Nanobody variants against a bacterial HicB-like antitoxin

The nanobody covered a surface of a bacterial HicB-like antitoxin domain-containing protein made up of strands, their adjoining loops and one face of a helix. All structures and binding effects described here were calculated, and only experiments could confirm them.

Target sequence: MKRIIQFHISKGDKYYTAEGVDLPVVTQGKTLDELAVNIQEAVDLHLEGENPADFDIAPNPSVLMNFELPQIHA

Starting nanobody: EVQLVESGGGLVQPGGSLTLSCAASGFLSPKENMAWYRQAPGKKRELVAGILYEGTTLYMDSVKGRFTISRDNAKNSVYLQMNSLRAEDTAVYYCATAKVLHLGGRDPPNALWGQGTLVTVSS

The two are predicted to dock like this:
């Protein structure tokens, strides 16, 4: 069972985009805080009313946000 | 009050093309994530294609390379270009708003839905 659900994070022109590595889910946010909220909602929506074991997911999975920060230009 | 109105459905032969349009009547912020769903008779409604506010798209596997979702913020509209249509594409197509896009599963909560437009692909 997966205990960690992974998302790949990228930065577009104005928003951060999250794409599930093993889940067919995408969402976005203006800030990383907003993105984290939306990721949690995406996982909740994917599992709502379902048995997580049917998706090979542990009952209380954590989320790993795998993201590259934009290049920093001081 | 915002309502989504789909148009462009109809009868088309296999291999043909069709463009679906979805227009909001009222305020629909260009910040909304938009999607096209479809429901064939006796089947669950499924996500066909979605477009995030930032422009990231998601397609179901069976339509990748054939369907293209796009949006026109000046017209407050979202489009689905459907090419190389097949019999299995026959369904009622729904435009929807969604905060999160995901393939499979269930309809997103608190989504705004259009009334649907029928696409029939017949040989």
């Amino acid at each position: 069972m997966k205990r960690i659900i992974q998302f790949h994070i990228s930065k577009g022109d104005k928003y951060y985009t999250a794409e599930g590595v093993d889940l067919p889910v995408v969402t976005q946010g203006k800030t990383l805080d907003e993105l984290a909220v939306n990721i949690q909602e995406a996982v909740d929506l994917h599992l709502e009313g379902e048995n997580p074991a049917d998706f090979d997911i542990a009952p209380n999975p954590s989320v790993l946000m795998n993201f590259e920060l934009p290049q920093i230009h001081a | 009050e915002v309502q989504l109105v789909e148009s462009g459905g109809g009868l088309v032969q296999p291999g043909g093309s069709l463009t679906l349009s979805c227009a909001a009547s009222g305020f629909l912020s260009p910040k909304e994530n938009m999607a096209w769903y479809r429901q064939a008779p006796g089947k669950k409604r499924e996500l066909v294609a979605g477009i995030l506010y930032e422009g990231t798209t998601l397609y179901m596997d069976s339509v990748k390379g054939r369907f293209t979702i796009s949006r026109d913020n000046a017209k407050n509209s979202v489009y689905l270009q459907m090419n190389s249509l097949r019999a299995e594409d026959t369904a009622v197509y729904y435009c929807a708003t969604a905060k999160v896009l995901h393939l499979g599963g269930r309809d997103p909560p608190n989504a705004l839905w259009g009334q649907g437009t029928l696409v029939t692909v017949s040989s």

Residues were numbered sequentially along each chain, without an antibody numbering scheme. Each candidate was a nanobody mutation made in the current lead, initially the starting design, and compared with it.

Y53G removed a CDR2 tyrosine that lay against target Y15 and hydrogen-bonded through its backbone to target Q28. The candidate ranked lower and had no reliable predicted pose. Glycine could still offer the backbone bond, so the lost ring or the added flexibility was the likelier cause.

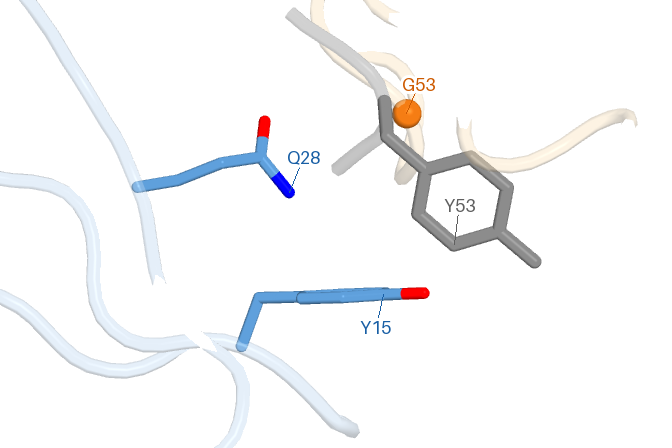
Y53G near target Y15 and Q28, with the old side chain in gray, the new residue in orange and the target in blue. Only one of the repeated predictions is pictured each time, with dashes for its possible hydrogen bonds; only those that persist from model to model count as bonds in the text.

E54S shortened the neighbouring CDR2 glutamate, which rested on target G12, K14 and Y15 and hydrogen-bonded to the backbone of target D13, K14 and Y15. It ranked lower, with its placement uncertain. Serine was probably too short to reach across that loop.

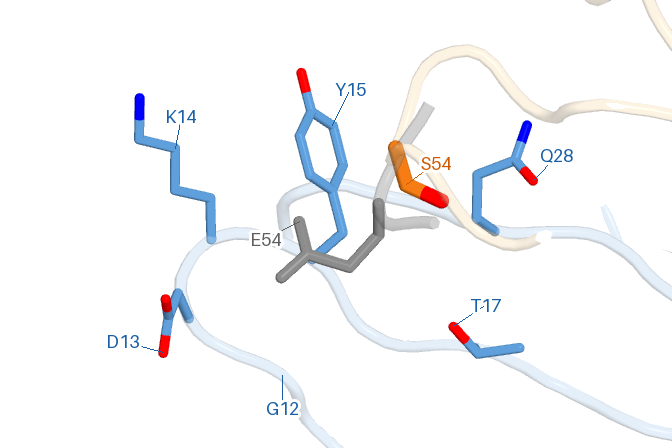
E54S beside the target loop from G12 to Y15.

E54G removed the same loop-contacting side chain altogether. This candidate also ranked lower, and no dependable complex emerged. Glycine presumably had nothing with which to replace the carboxylate's hydrogen bonds.

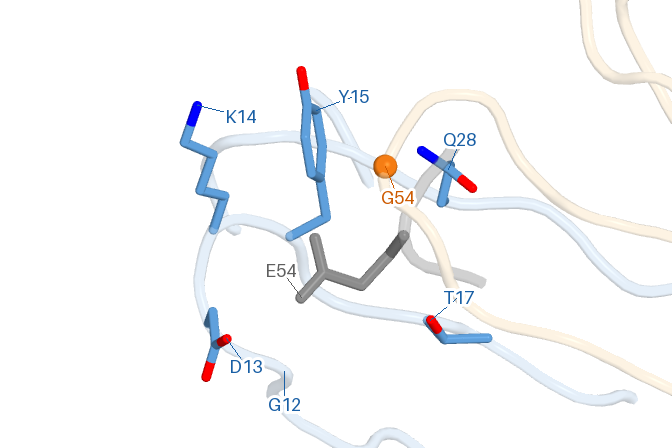
E54G with target G12, D13, K14 and Y15.

In CDR3, L103D replaced a leucine that touched target P24 and shared a backbone hydrogen bond with it. The result ranked lower and could not be placed with confidence. A charged group likely suited the nonpolar proline ring poorly.

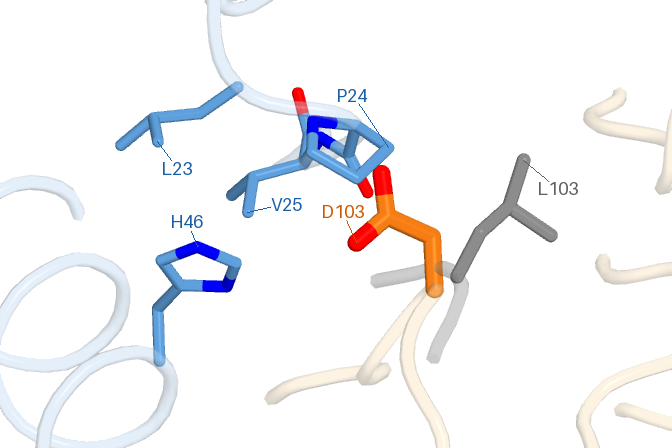
L103D laid onto the earlier pose, near target P24, V25 and H46.

R106S changed a CDR3 arginine that lay along target E48, hydrogen-bonded to its backbone and formed a salt bridge with target E50. Serine ranked lower, leaving the binding mode unresolved. Both reach and positive charge may have mattered at this acidic patch.

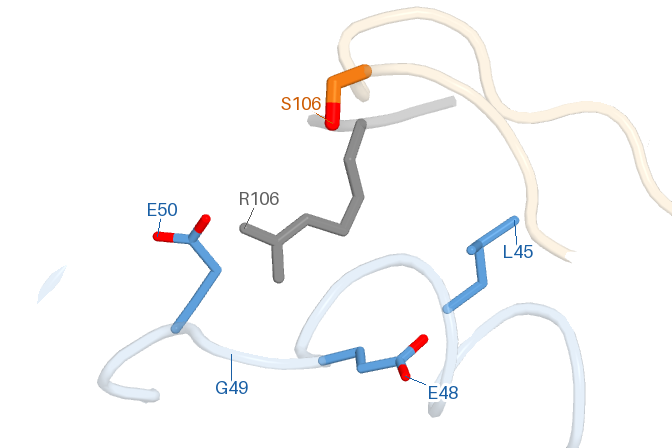
R106S laid onto the earlier pose, near target E48 and E50.

R106L put a nonpolar side chain in place of that arginine beside target E48 and E50. It too ranked lower, without a trustworthy pose. Together with serine, it suggested that bulk alone could not stand in for a long, positively charged group.

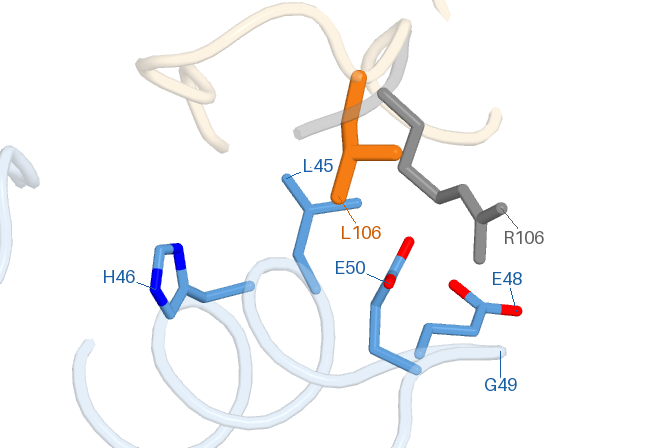
R106L laid onto the earlier pose, near target L45, E48 and E50.

E54D kept the acid that bonded to the backbone of target D13 through Y15, but shortened it by one carbon. The candidate ranked lower, and its pose was again uncertain. With serine, glycine and aspartate all behind glutamate, the loop appeared to need a carboxylate held at a particular distance.

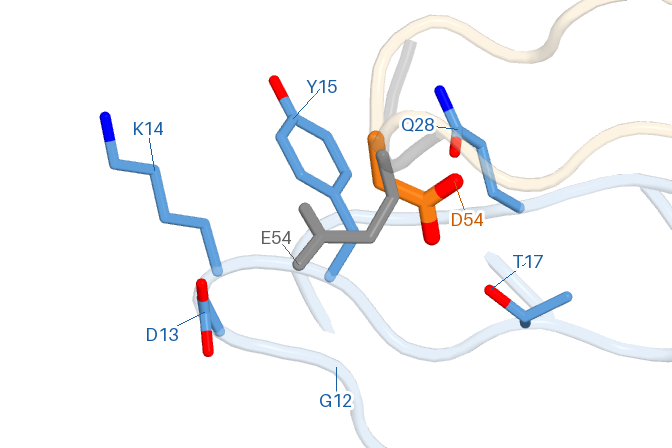
E54D laid onto the earlier pose, beside target G12 through Y15.

K31L replaced a CDR1 lysine that only grazed target Y15. This candidate ranked far higher and became the current lead. The leucine itself made no consistent contact, but binder E32 now met target Y15, binder Y53 met target K14, and binder K99 met target N38. The benefit therefore seemed indirect: removing the lysine may have eased repulsion near target K14 or let CDR1 settle differently.

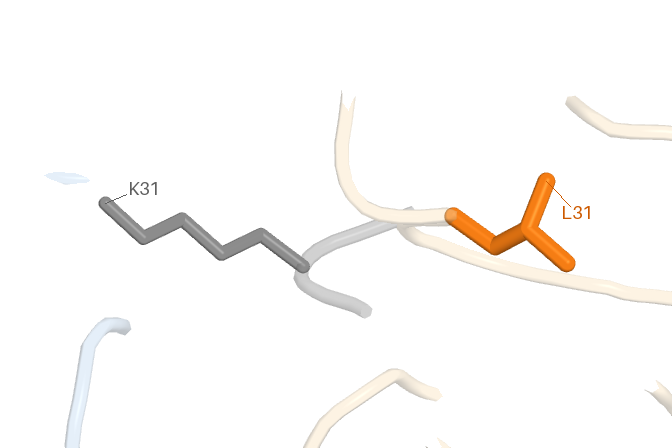
K31L with the old binder laid onto the new pose and no target residue close enough to draw.

T56L, built on K31L, exchanged a CDR2 threonine that touched target E19. It ranked about level and was not kept. Leucine reached target V26 as well as E19. Meanwhile, binder P30 and L31 took over from E32 against target Y15, and at target Q28 binder P30 gained a backbone hydrogen bond while N33 lost its packing. These gains and losses may have cancelled.

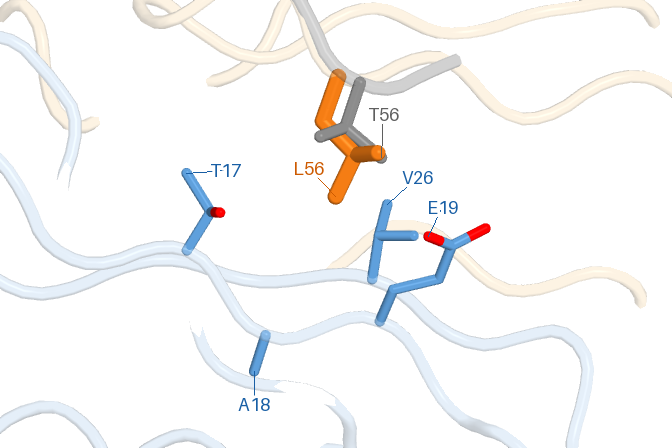
T56L with target T17, E19 and V26.

H102S shrank a CDR3 histidine that sat among target V25, L45 and H46 and hydrogen-bonded to H46. The mutation ranked lower. Serine kept the V25 contact and a bond to H46, and the backbone of binder L103 also bonded to H46. Packing against L45 and H46 was gone, however, suggesting that the ring's bulk mattered beyond its hydrogen bond.

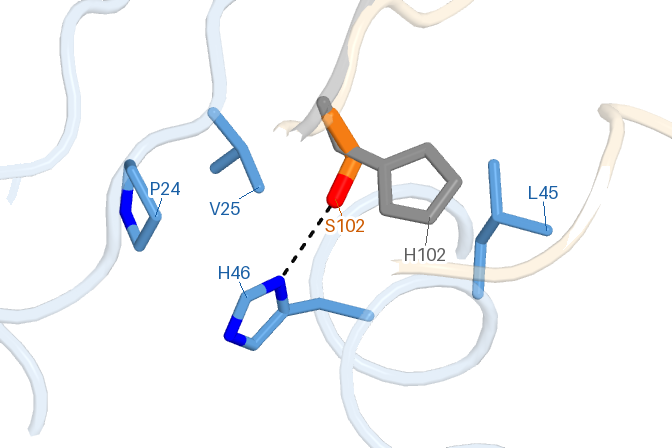
H102S among target V25, L45 and H46.

L101I altered the branching of a CDR3 leucine that lay against target V26 and paired with it backbone to backbone. Isoleucine ranked lower. Both interactions survived, and only the contact between binder E32 and target Y15 disappeared, so the contacts did not clearly explain the drop.

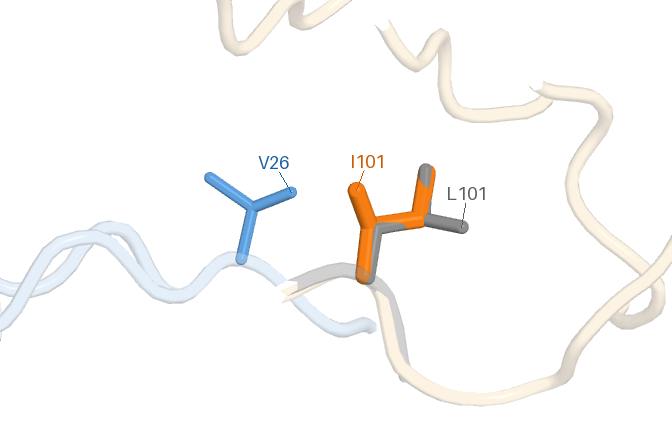
L101I beside target V26.

E32Y put an aromatic ring in place of the CDR1 glutamate resting on target Y15. It ranked far lower than the current lead. The tyrosine merely brushed target Q28. Binder P30 and L31 moved onto Y15 and P30 bonded to Q28, but binder N33, Y53 and K99 lost their packing with target Q28, K14 and N38, respectively. The larger ring may have disturbed how the loops sat together.

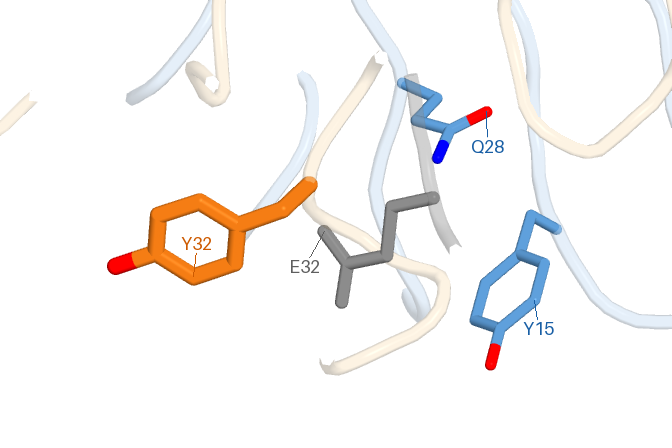
E32Y near target Y15 and Q28.

H102E introduced an acid where the histidine met target V25, L45 and H46. This candidate ranked lower. Glutamate still touched V25 and H46 but lost L45 and the hydrogen bond; CDR1 contacts also rearranged, and binder Y53 left target K14. Both replacements at this position had lost target L45, consistent with histidine filling the partly nonpolar site better.

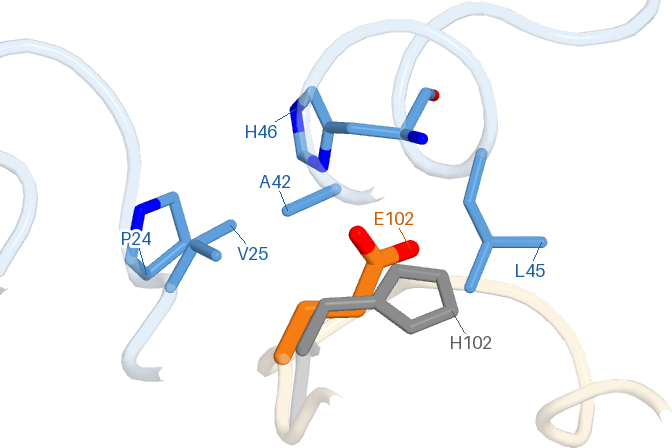
H102E among target V25, A42, L45 and H46.

V100M lengthened a CDR3 valine that touched A42 on the target helix. Methionine ranked higher and joined K31L in the current lead. It retained A42 and extended to target E41 and L45. The longer, flexible side chain probably covered helix surface beyond valine's reach.

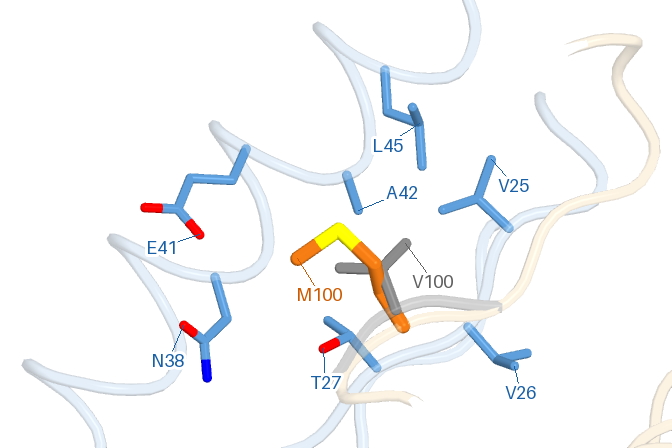
V100M against target E41, A42 and L45.

N33A trimmed a CDR1 asparagine that lay against target Q28 and hydrogen-bonded to it. The candidate ranked higher, and the mutation was carried forward. Alanine scarcely reached Q28, but the backbone of binder L31 now bonded to that residue. The smaller side chain may have made room for the loop to trade a side-chain hydrogen bond for a better placed backbone one.

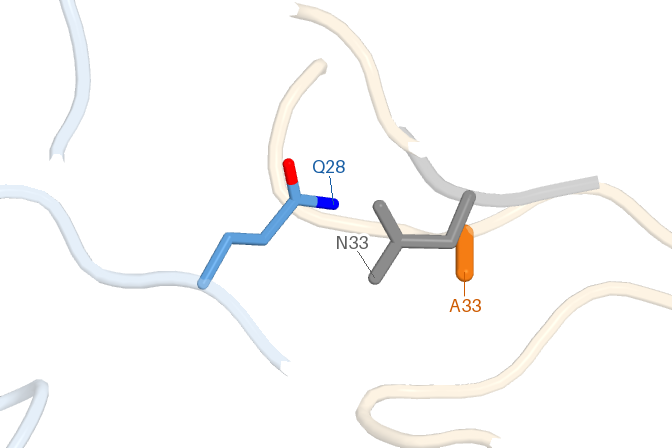
N33A beside target Q28.

L101K placed a charge where the CDR3 leucine covered target V26 and paired with its backbone. It ranked far lower, and the pose shifted. The V26 interactions vanished, with binder K101 and H102 bonding to target T27. Binder P30 and L31 left target Y15, and the backbone bond to target Q28 passed from binder L31 to E32. Since isoleucine had also fallen short, the site seemed to favor leucine's shape as well as its nonpolar character.

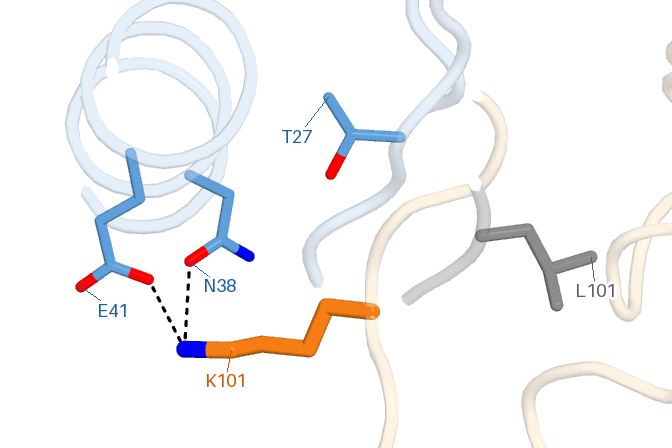
L101K with the old binder laid onto the new pose, near target T27, N38 and E41.

L58I changed a CDR2 leucine lying over target P24 and V26. The ranking was essentially unchanged, and the current lead stayed. Isoleucine kept both contacts, while binder R106 gained a hydrogen bond to the backbone of target E48. Either isomer apparently covered this nonpolar patch adequately.

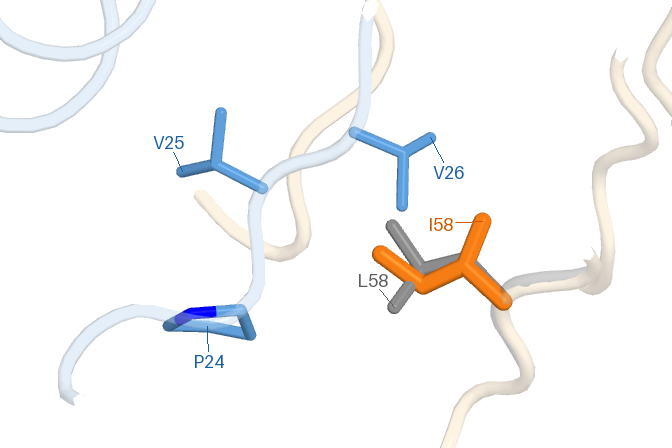
L58I with target P24, V25 and V26.

The best design overall was K31L+N33A+V100M. It ranked far higher than the starting nanobody and had a confidently predicted interface.

Final nanobody: EVQLVESGGGLVQPGGSLTLSCAASGFLSPLEAMAWYRQAPGKKRELVAGILYEGTTLYMDSVKGRFTISRDNAKNSVYLQMNSLRAEDTAVYYCATAKMLHLGGRDPPNALWGQGTLVTVSS

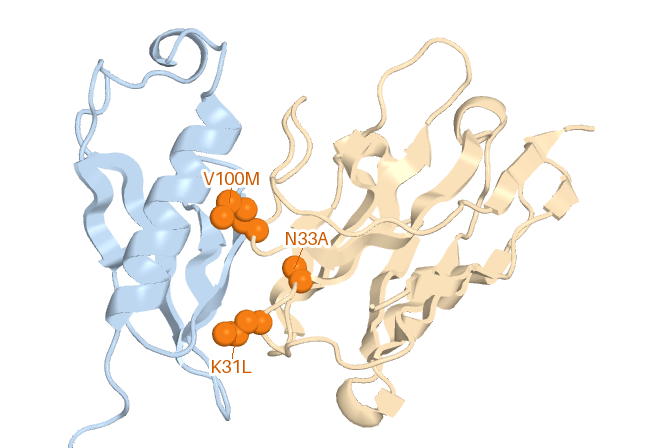
The final complex, with the target in pale blue, the binder in pale orange and the side chains of K31L+N33A+V100M as orange spheres.

Against this target, the predictions favored a CDR3 whose L101 and L103 paired backbones with target V26 and P24 while covering their nonpolar side chains. Along the target helix, they preferred the long nonpolar reach of binder M100 and the ring of binder H102, with binder K99 forming a salt bridge to target E41. Binder R106 supplied positive charge at the acidic patch around target E48.

In CDR2, they favored aromatic Y53 against target Y15 and the full length of E54 against the backbone of target D13 through Y15. Binder positions 56 and 58 tolerated leucine and isoleucine, respectively. In CDR1, leucine at 31 and a small alanine at 33 were preferred, with L31 finally lying against target Y15, Q28 and G29.

The predictions disfavored shortening binder Y53 or E54, replacing R106 with a neutral residue, and putting tyrosine at 32. They also weighed against isoleucine or lysine at binder position 101, serine or glutamate at 102, and aspartate at 103.